# Substitutions in a minibinder against a bacterial sterol-binding protein

The target is a bacterial sterol-binding protein: MSLEDLQQKLAMKARTSPPLGKTVKFDLGADGALRIEGQTVLVDAGAPADTTITMTRVNFEKLLAGDLDPTLAFMTGKLKVAGDMGVAMKLSSLLED

The starting minibinder is: SSEEAKKLKEKYREIMAKYIKILQKFLKEGKKPSPESLEELKRAKEELEKHRNELIEKGVPVPESFDQLLKEGEKQIKEAQ

This is the structural model for those sequences.
Amino acid sequence: MSLEDLQQKLAMKARTSPPLGKTVKFDLGADGALRIEGQTVLVDAGAPADTTITMTRVNFEKLLAGDLDPTLAFMTGKLKVAGDMGVAMKLSSLLED
Amino acid sequence: SSEEAKKLKEKYREIMAKYIKILQKFLKEGKKPSPESLEELKRAKEELEKHRNELIEKGVPVPESFDQLLKEGEKQIKEAQ
Repeated sequence: MSLEDLQQKLAMKARTSPPLGKTVKFDLGADGALRIEGQTVLVDAGAPADTTITMTRVNFEKLLAGDLDPTLAFMTGKLKVAGDMGVAMKLSSLLED
Repeated sequence: SSEEAKKLKEKYREIMAKYIKILQKFLKEGKKPSPESLEELKRAKEELEKHRNELIEKGVPVPESFDQLLKEGEKQIKEAQ
């Protein structure tokens, strides 16, 4: 999937969920980055975020499809968190919808 | 031994997964968590710390990510008390 396709999928989830109140960045390495601000998803231009979640694009695709458990991904190193860990943990409800 | 270390890591992973679920449940309660939820989190954190100490005593490496979660639980308990 393209970054634009992933942006639209994440935006659908963010639009129907309560705002996190914090900024979250998904850093996909060479494949780019997406950022959640309130209920809006943007292509990230390098701004700081309260939480950065780093993972491969393929694993992010699985995460959005419900084919990768966020807890298992974190425990196995497929998903890494920098910054506010509590915000990252709250994000699970947004992804489960 | 190597086999003992493998089994201890598996046990720790199970306890960590339980801890994560309890911490996520606690966070969903928001600004006013129940006393029962707070006590559940405290007990889960103590259980995880006990098994983390067992790994250290046996010379088994503990992933840095686990310490991130222990720190978050400690923060949440402090803020709720």

Every structure and binding outcome described here is predicted by computation, and none is measured.

## A17M and Q68V

Binder A17, in helix 1, rests against target M75, while binder Q68, in helix 3, hydrogen-bonds to the backbone of target V81. With methionine at 17 and valine at 68, the mutant is disfavored by the calculation, and the starting sequence remains the working design.

No reliable binding arrangement emerges. Valine's side chain cannot form glutamine's hydrogen bond, which may be the cause, although the two substitutions are not tested separately.

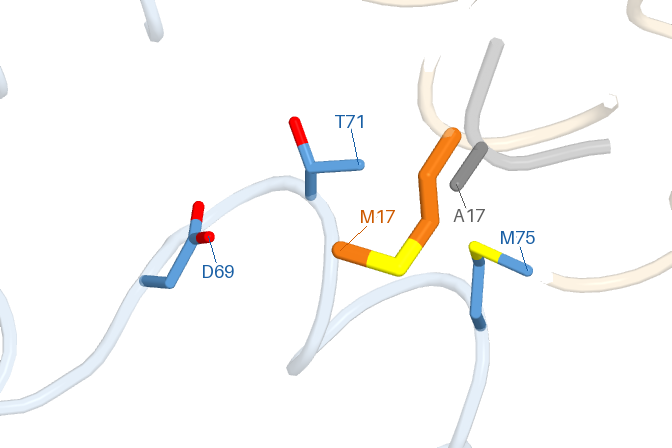
A17M near target D69, T71 and M75, with the old side chain gray, the new one orange and target residues blue. Here and below, any dashes link polar atoms that lie close in one sampled model; the text follows the consensus of the predictions, so the two can differ.

## A17E and L27S

Glutamate replaces binder A17 beside target M75, and serine replaces binder L27, which lies farther along helix 1 against target M89 and K90. Predicted affinity decreases, so neither is kept.

The glutamate sits near the like charge of target D69, and the serine only grazes target K90. Charge repulsion and lost hydrophobic packing may both contribute.

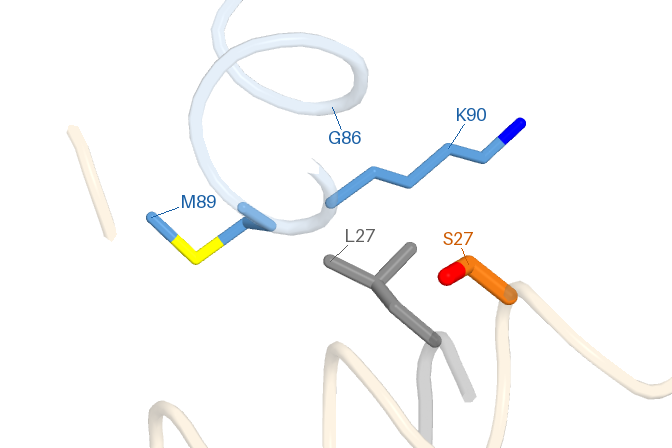
L27S beside target G86, M89 and K90.

## L69K

Binder L69, in helix 3, nestles against target F74, M85 and M89. Changing it to lysine gives a mutant that is far inferior by the score, and leucine stays.

The binder can no longer be placed with confidence. A likely reason is that these nonpolar target side chains offer nothing to compensate a charged amine for the water it must shed.

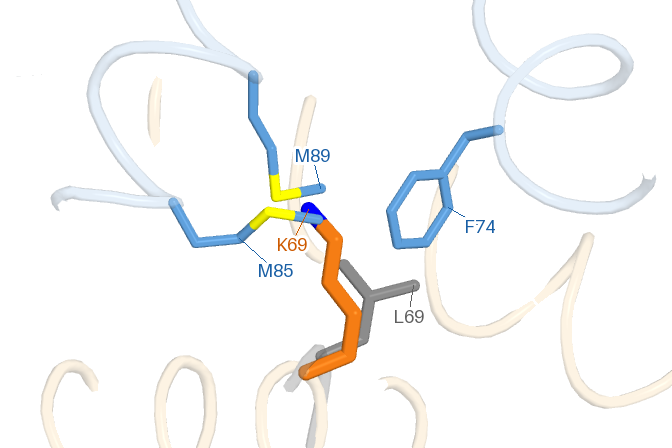
L69K laid onto the earlier design's pose, with target F74, M85 and M89.

## A17P and K21L

This mutant puts proline in place of binder A17, which touches target M75, and leucine in place of binder K21, which brushes target D69 and T71. Predicted affinity is essentially unchanged, and the working design stands.

Proline keeps the contact with target M75, while leucine finds no lasting partner. Binder Y12 also takes over from binder R13 in packing against that methionine. Proline usually strains a helix, but no net cost is apparent for this pair.

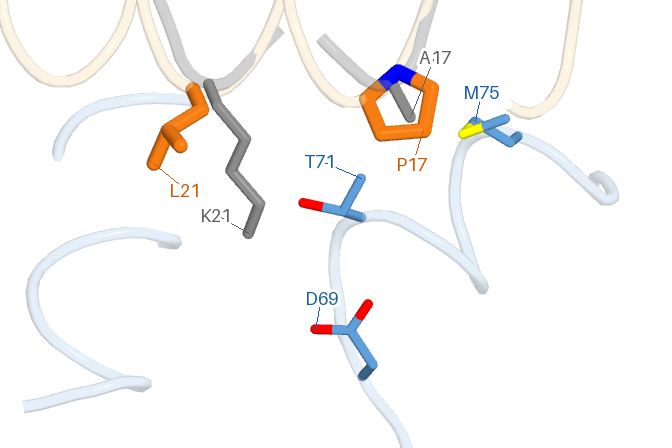
A17P and K21L with target D69, T71 and M75.

## A17L and L69V

Binder A17, next to target M75, grows to leucine, and binder L69, against target F74, M85 and M89, shrinks to valine. The calculation favors the pair, and this mutant becomes the working design.

The new leucine lightly touches target T71 and M75. Valine retains packing only against target F74, which binder I20 now reaches as well. A smaller, still nonpolar residue at 69 may let the helices settle differently, but the contacts do not show which substitution helps.

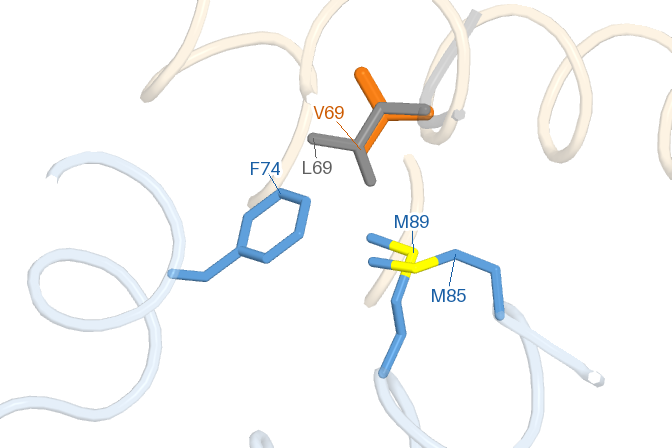
L69V facing target F74, M85 and M89.

## E72V

Binder E72, in helix 3, lies against target M85 and G86 and hydrogen-bonds to that glycine's backbone, with the like charge of target D84 nearby. When valine takes its place, predicted affinity decreases. Glutamate is retained.

Valine contacts target M85, G86 and M89 but makes no hydrogen bond. Although some contacts form elsewhere, binder Q68 loses its bond to target V81, and binder Q24 and L27 lose their packing against target M89. Glutamate's hydrogen bond is probably worth more than relief from the repulsion.

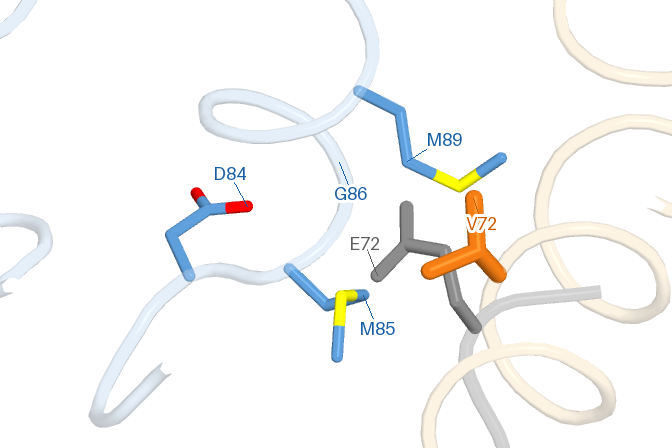
E72V with target D84, M85, G86 and M89.

## Q68Y

Tyrosine replaces binder Q68, the hydrogen-bond partner of the target V81 backbone. The mutant is strongly disfavored by the calculation and is set aside.

As with the earlier mutant containing Q68V, no dependable complex is predicted. This substitution stands alone, suggesting that the site needs glutamine's slender, flexible amide, whose geometry a bulky ring cannot reproduce.

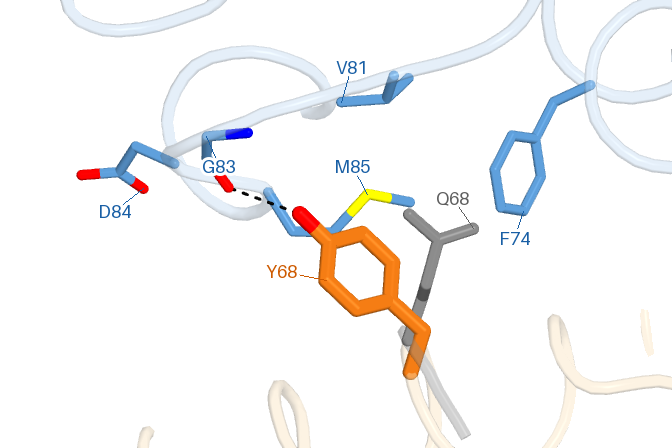
Q68Y near target F74, V81, D84 and M85.

## I20M, L27N and E72R

Binder I20, which contacts target T71, F74, M75 and M89, becomes methionine. Binder L27, against target M89 and K90, becomes asparagine, and binder E72, bonded to target G86, becomes arginine. Predicted affinity decreases sharply, and all three are discarded.

The binder's position is now uncertain. Altering central packing, a hydrophobic contact and a hydrogen-bond acceptor together may be too disruptive, but no single substitution can be blamed.

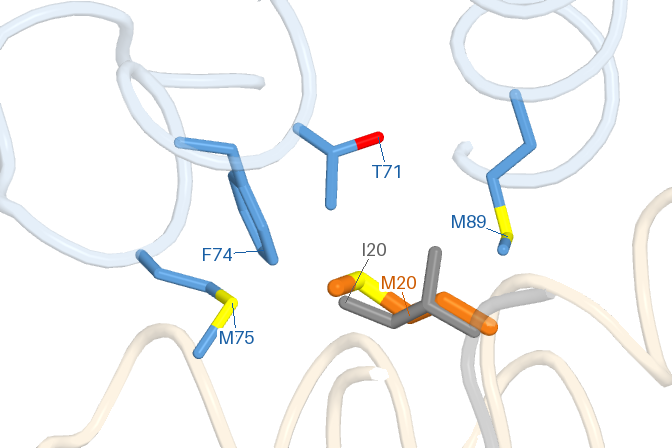
I20M superimposed on the earlier design's pose, with target T71, F74, M75 and M89.

## Y12F, R13H and L17F

In helix 1, binder Y12 has no stable target contact, binder R13 grazes target M75, and binder L17 brushes target T71 and M75. They become phenylalanine, histidine and phenylalanine, respectively. Superior by the score, this mutant is the new working design.

Binder F17 lies against target T71, L72 and M75, the histidine also meets target M75, and binder F12 remains unengaged. Binder K21 gains packing and a hydrogen bond with target T71, plus a salt bridge to target E96. Broader coverage by the ring at 17 is a plausible contributor, though its effect is not isolated.

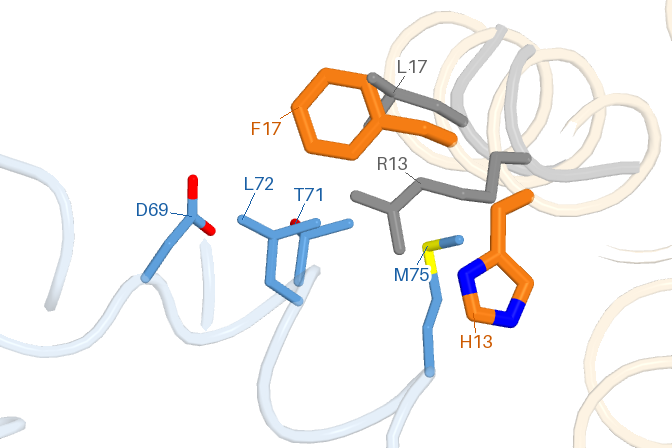
L17F and R13H with target D69, T71, L72 and M75.

## F17E and K75N

Binder F17, covering target T71, L72 and M75, changes to glutamate, while binder K75, in glancing contact with target D84 from helix 3, changes to asparagine. The calculation disfavors this mutant, leaving the working design intact.

Glutamate packs only against target M75 and again approaches the negative target D69. The asparagine has no steady partner, and binder K21 lets go of target T71. Both mutants with glutamate at 17 fit the idea of charge repulsion, although each carries a second substitution.

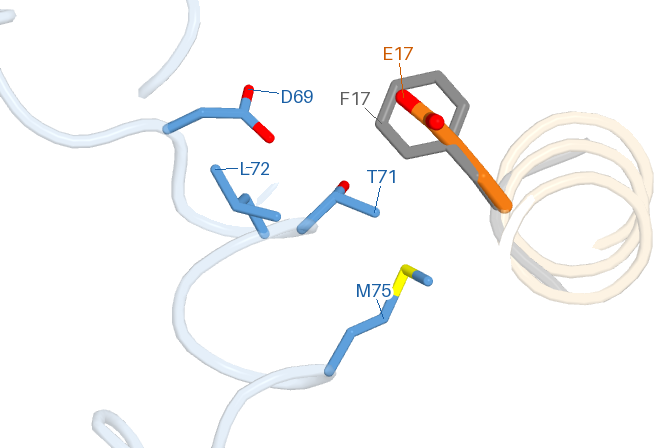
F17E beside target D69, T71, L72 and M75.

## L23F

Binder L23 touches target M89 from helix 1. Phenylalanine at this position brings a large decrease in predicted affinity and is not adopted.

The prediction yields no trustworthy placement from which to read contacts. Because both residues are hydrophobic, the likely problem is shape: the larger, rigid ring may not fit where leucine does.

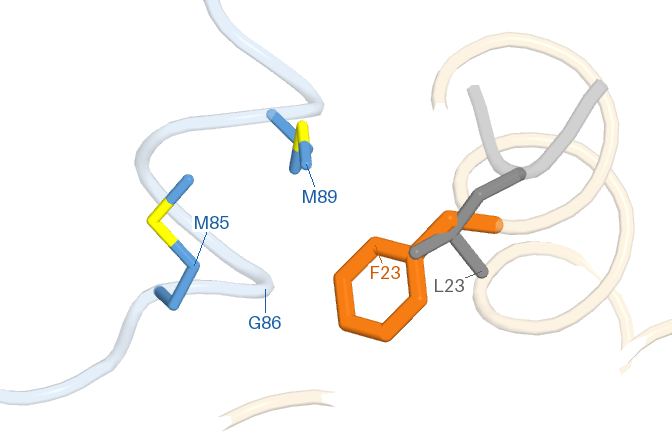
L23F near target M85, G86 and M89.

## F12Y and P63E

Binder F12 reverts to tyrosine, and binder P63, in a loop, becomes glutamate. Neither old residue contacts the target consistently. Predicted affinity increases, and both substitutions enter the working design.

The new residues also lack steady target contacts, but packing grows elsewhere: binder F66 meets target M75, binder Q68 meets target M85, and binder V69 meets target M89. Removing the loop proline might let helix 3 seat more closely, though direct contacts explain neither substitution's part.

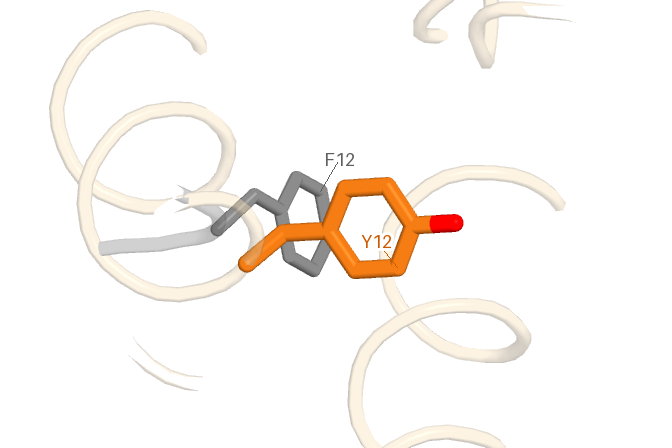
F12Y, with no target residue close enough to be drawn.

## F17Y

Binder F17 rests on target T71, L72 and M75, and tyrosine adds just a hydroxyl to its ring. This mutant is favored by the calculation and is carried forward.

Tyrosine preserves that packing and also touches and hydrogen-bonds to target D69, while binder K21 gives up its hydrogen bond to target T71. The gain probably arises because the hydroxyl can donate a hydrogen bond to the aspartate while the ring still covers the nonpolar surface.

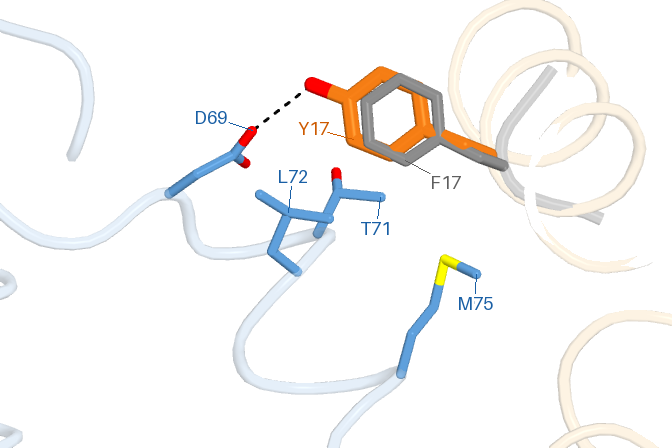
F17Y with target D69, T71, L72 and M75.

## M16N

Asparagine replaces binder M16, which leans on target M75 from helix 1. The result is inferior by the score, so methionine stays.

The shorter, polar side chain scarcely reaches target M75. Packing is also lost between binder F66 and target F74, and between binder Q68 and target M85. Binder K21 regains its bond to target T71, apparently too little to offset the missing hydrophobic contact.

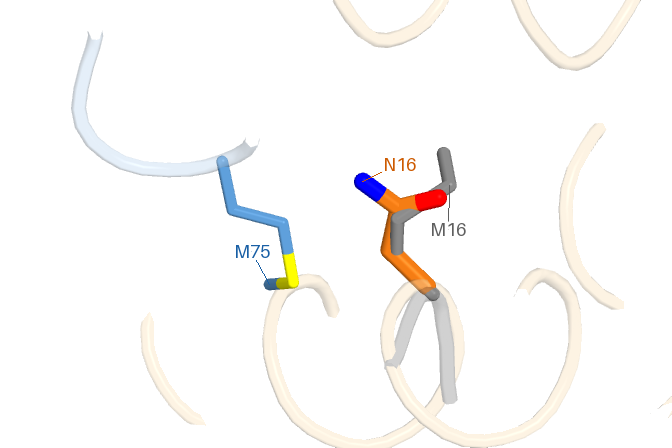
M16N next to target M75.

## H13Q and L27F

Binder H13, against target M75, becomes glutamine, and binder L27, against target M89 and K90, becomes phenylalanine. Predicted affinity decreases, and the pair is dropped.

Phenylalanine keeps leucine's partners and adds target G86, but glutamine only skims target M75. Among other shifts, binder Y17, Q24 and F66 lose packing against target D69, M89 and F74, respectively. Either weaker contact at 13 or displacement by the larger ring at 27 could be responsible.

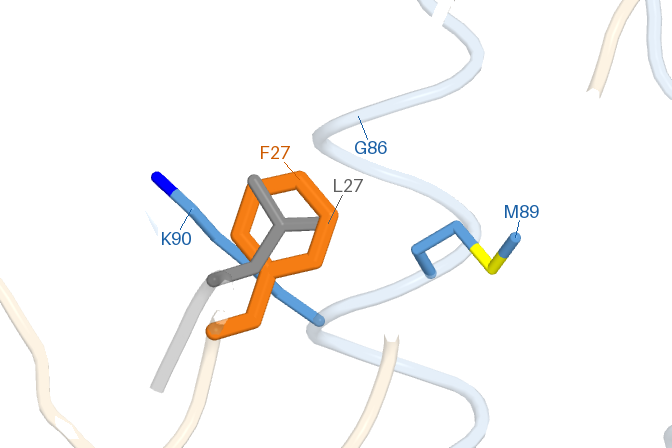
L27F beside target G86, M89 and K90.

## H13R and Y17A

Two positions return to their starting residues. Binder H13 contacts target M75, while binder Y17 spans target T71, L72 and M75 and bonds to target D69. With arginine and alanine restored, the mutant is heavily disfavored by the calculation and is not kept.

Arginine packs against target M75 and hydrogen-bonds to its backbone, whereas alanine hardly reaches it. Since position 13 stays engaged, loss of the tyrosine is the likelier cause, although the pair does not prove it.

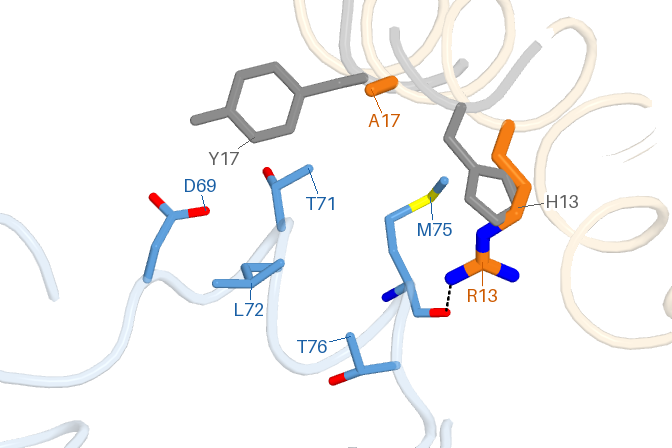
Y17A and H13R with target D69, T71, L72, M75 and T76.

## H13Y and L27D

Tyrosine replaces binder H13 on target M75, and aspartate replaces binder L27 on target M89 and K90. By the score this mutant is inferior, and the working design is unchanged.

Tyrosine maintains the contact with target M75. Aspartate forms a salt bridge with target K90 but loses leucine's packing. The ion pair may be a poor exchange for hydrophobic contact, though the tyrosine could share the cost.

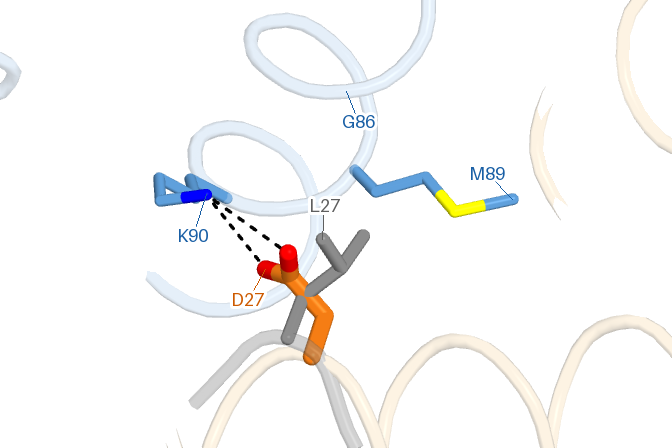
L27D near target G86, M89 and K90.

## The final design and what the target wants

The best design is the one produced by F17Y. It differs from the start by R13H, A17Y, P63E and L69V, is far superior to it by the score, and has a confidently predicted interface.

Its sequence is: SSEEAKKLKEKYHEIMYKYIKILQKFLKEGKKPSPESLEELKRAKEELEKHRNELIEKGVPVEESFDQVLKEGEKQIKEAQ

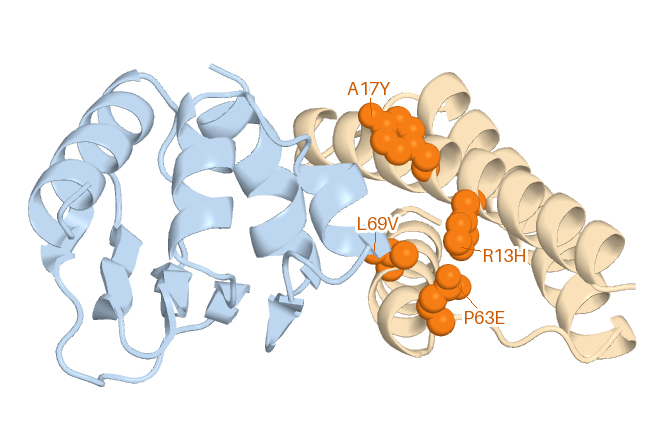
The final complex, with the target pale blue, the binder pale orange and side chains that differ from the start as orange spheres.

The predictions favor a binder that covers the nonpolar surface formed by target F74, M75, M85 and M89. Binder H13, M16, I20, L23 and L27 supply this packing from helix 1, and binder F66 and V69 from helix 3. Fit appears to matter as well as hydrophobicity: methionine is preferred to asparagine at 16, and leucine to phenylalanine at 23. Every mutant replacing binder L27 is disfavored, though each carries other substitutions.

Around this surface, the predictions favor well-placed polar groups. Binder position 17 does best with tyrosine, whose ring covers target T71, L72 and M75 while its hydroxyl reaches target D69. Glutamine at 68 and glutamate at 72 bond to the target backbone at V81 and G86. Binder K21 pairs with target E96, and binder Q24 bonds to target S92, although neither is tested alone.

The calculations argue against lysine at binder position 69, an acidic or very small residue at 17, a short polar one at 16, added bulk at 23, and giving up the hydrogen bonds at 68 and 72.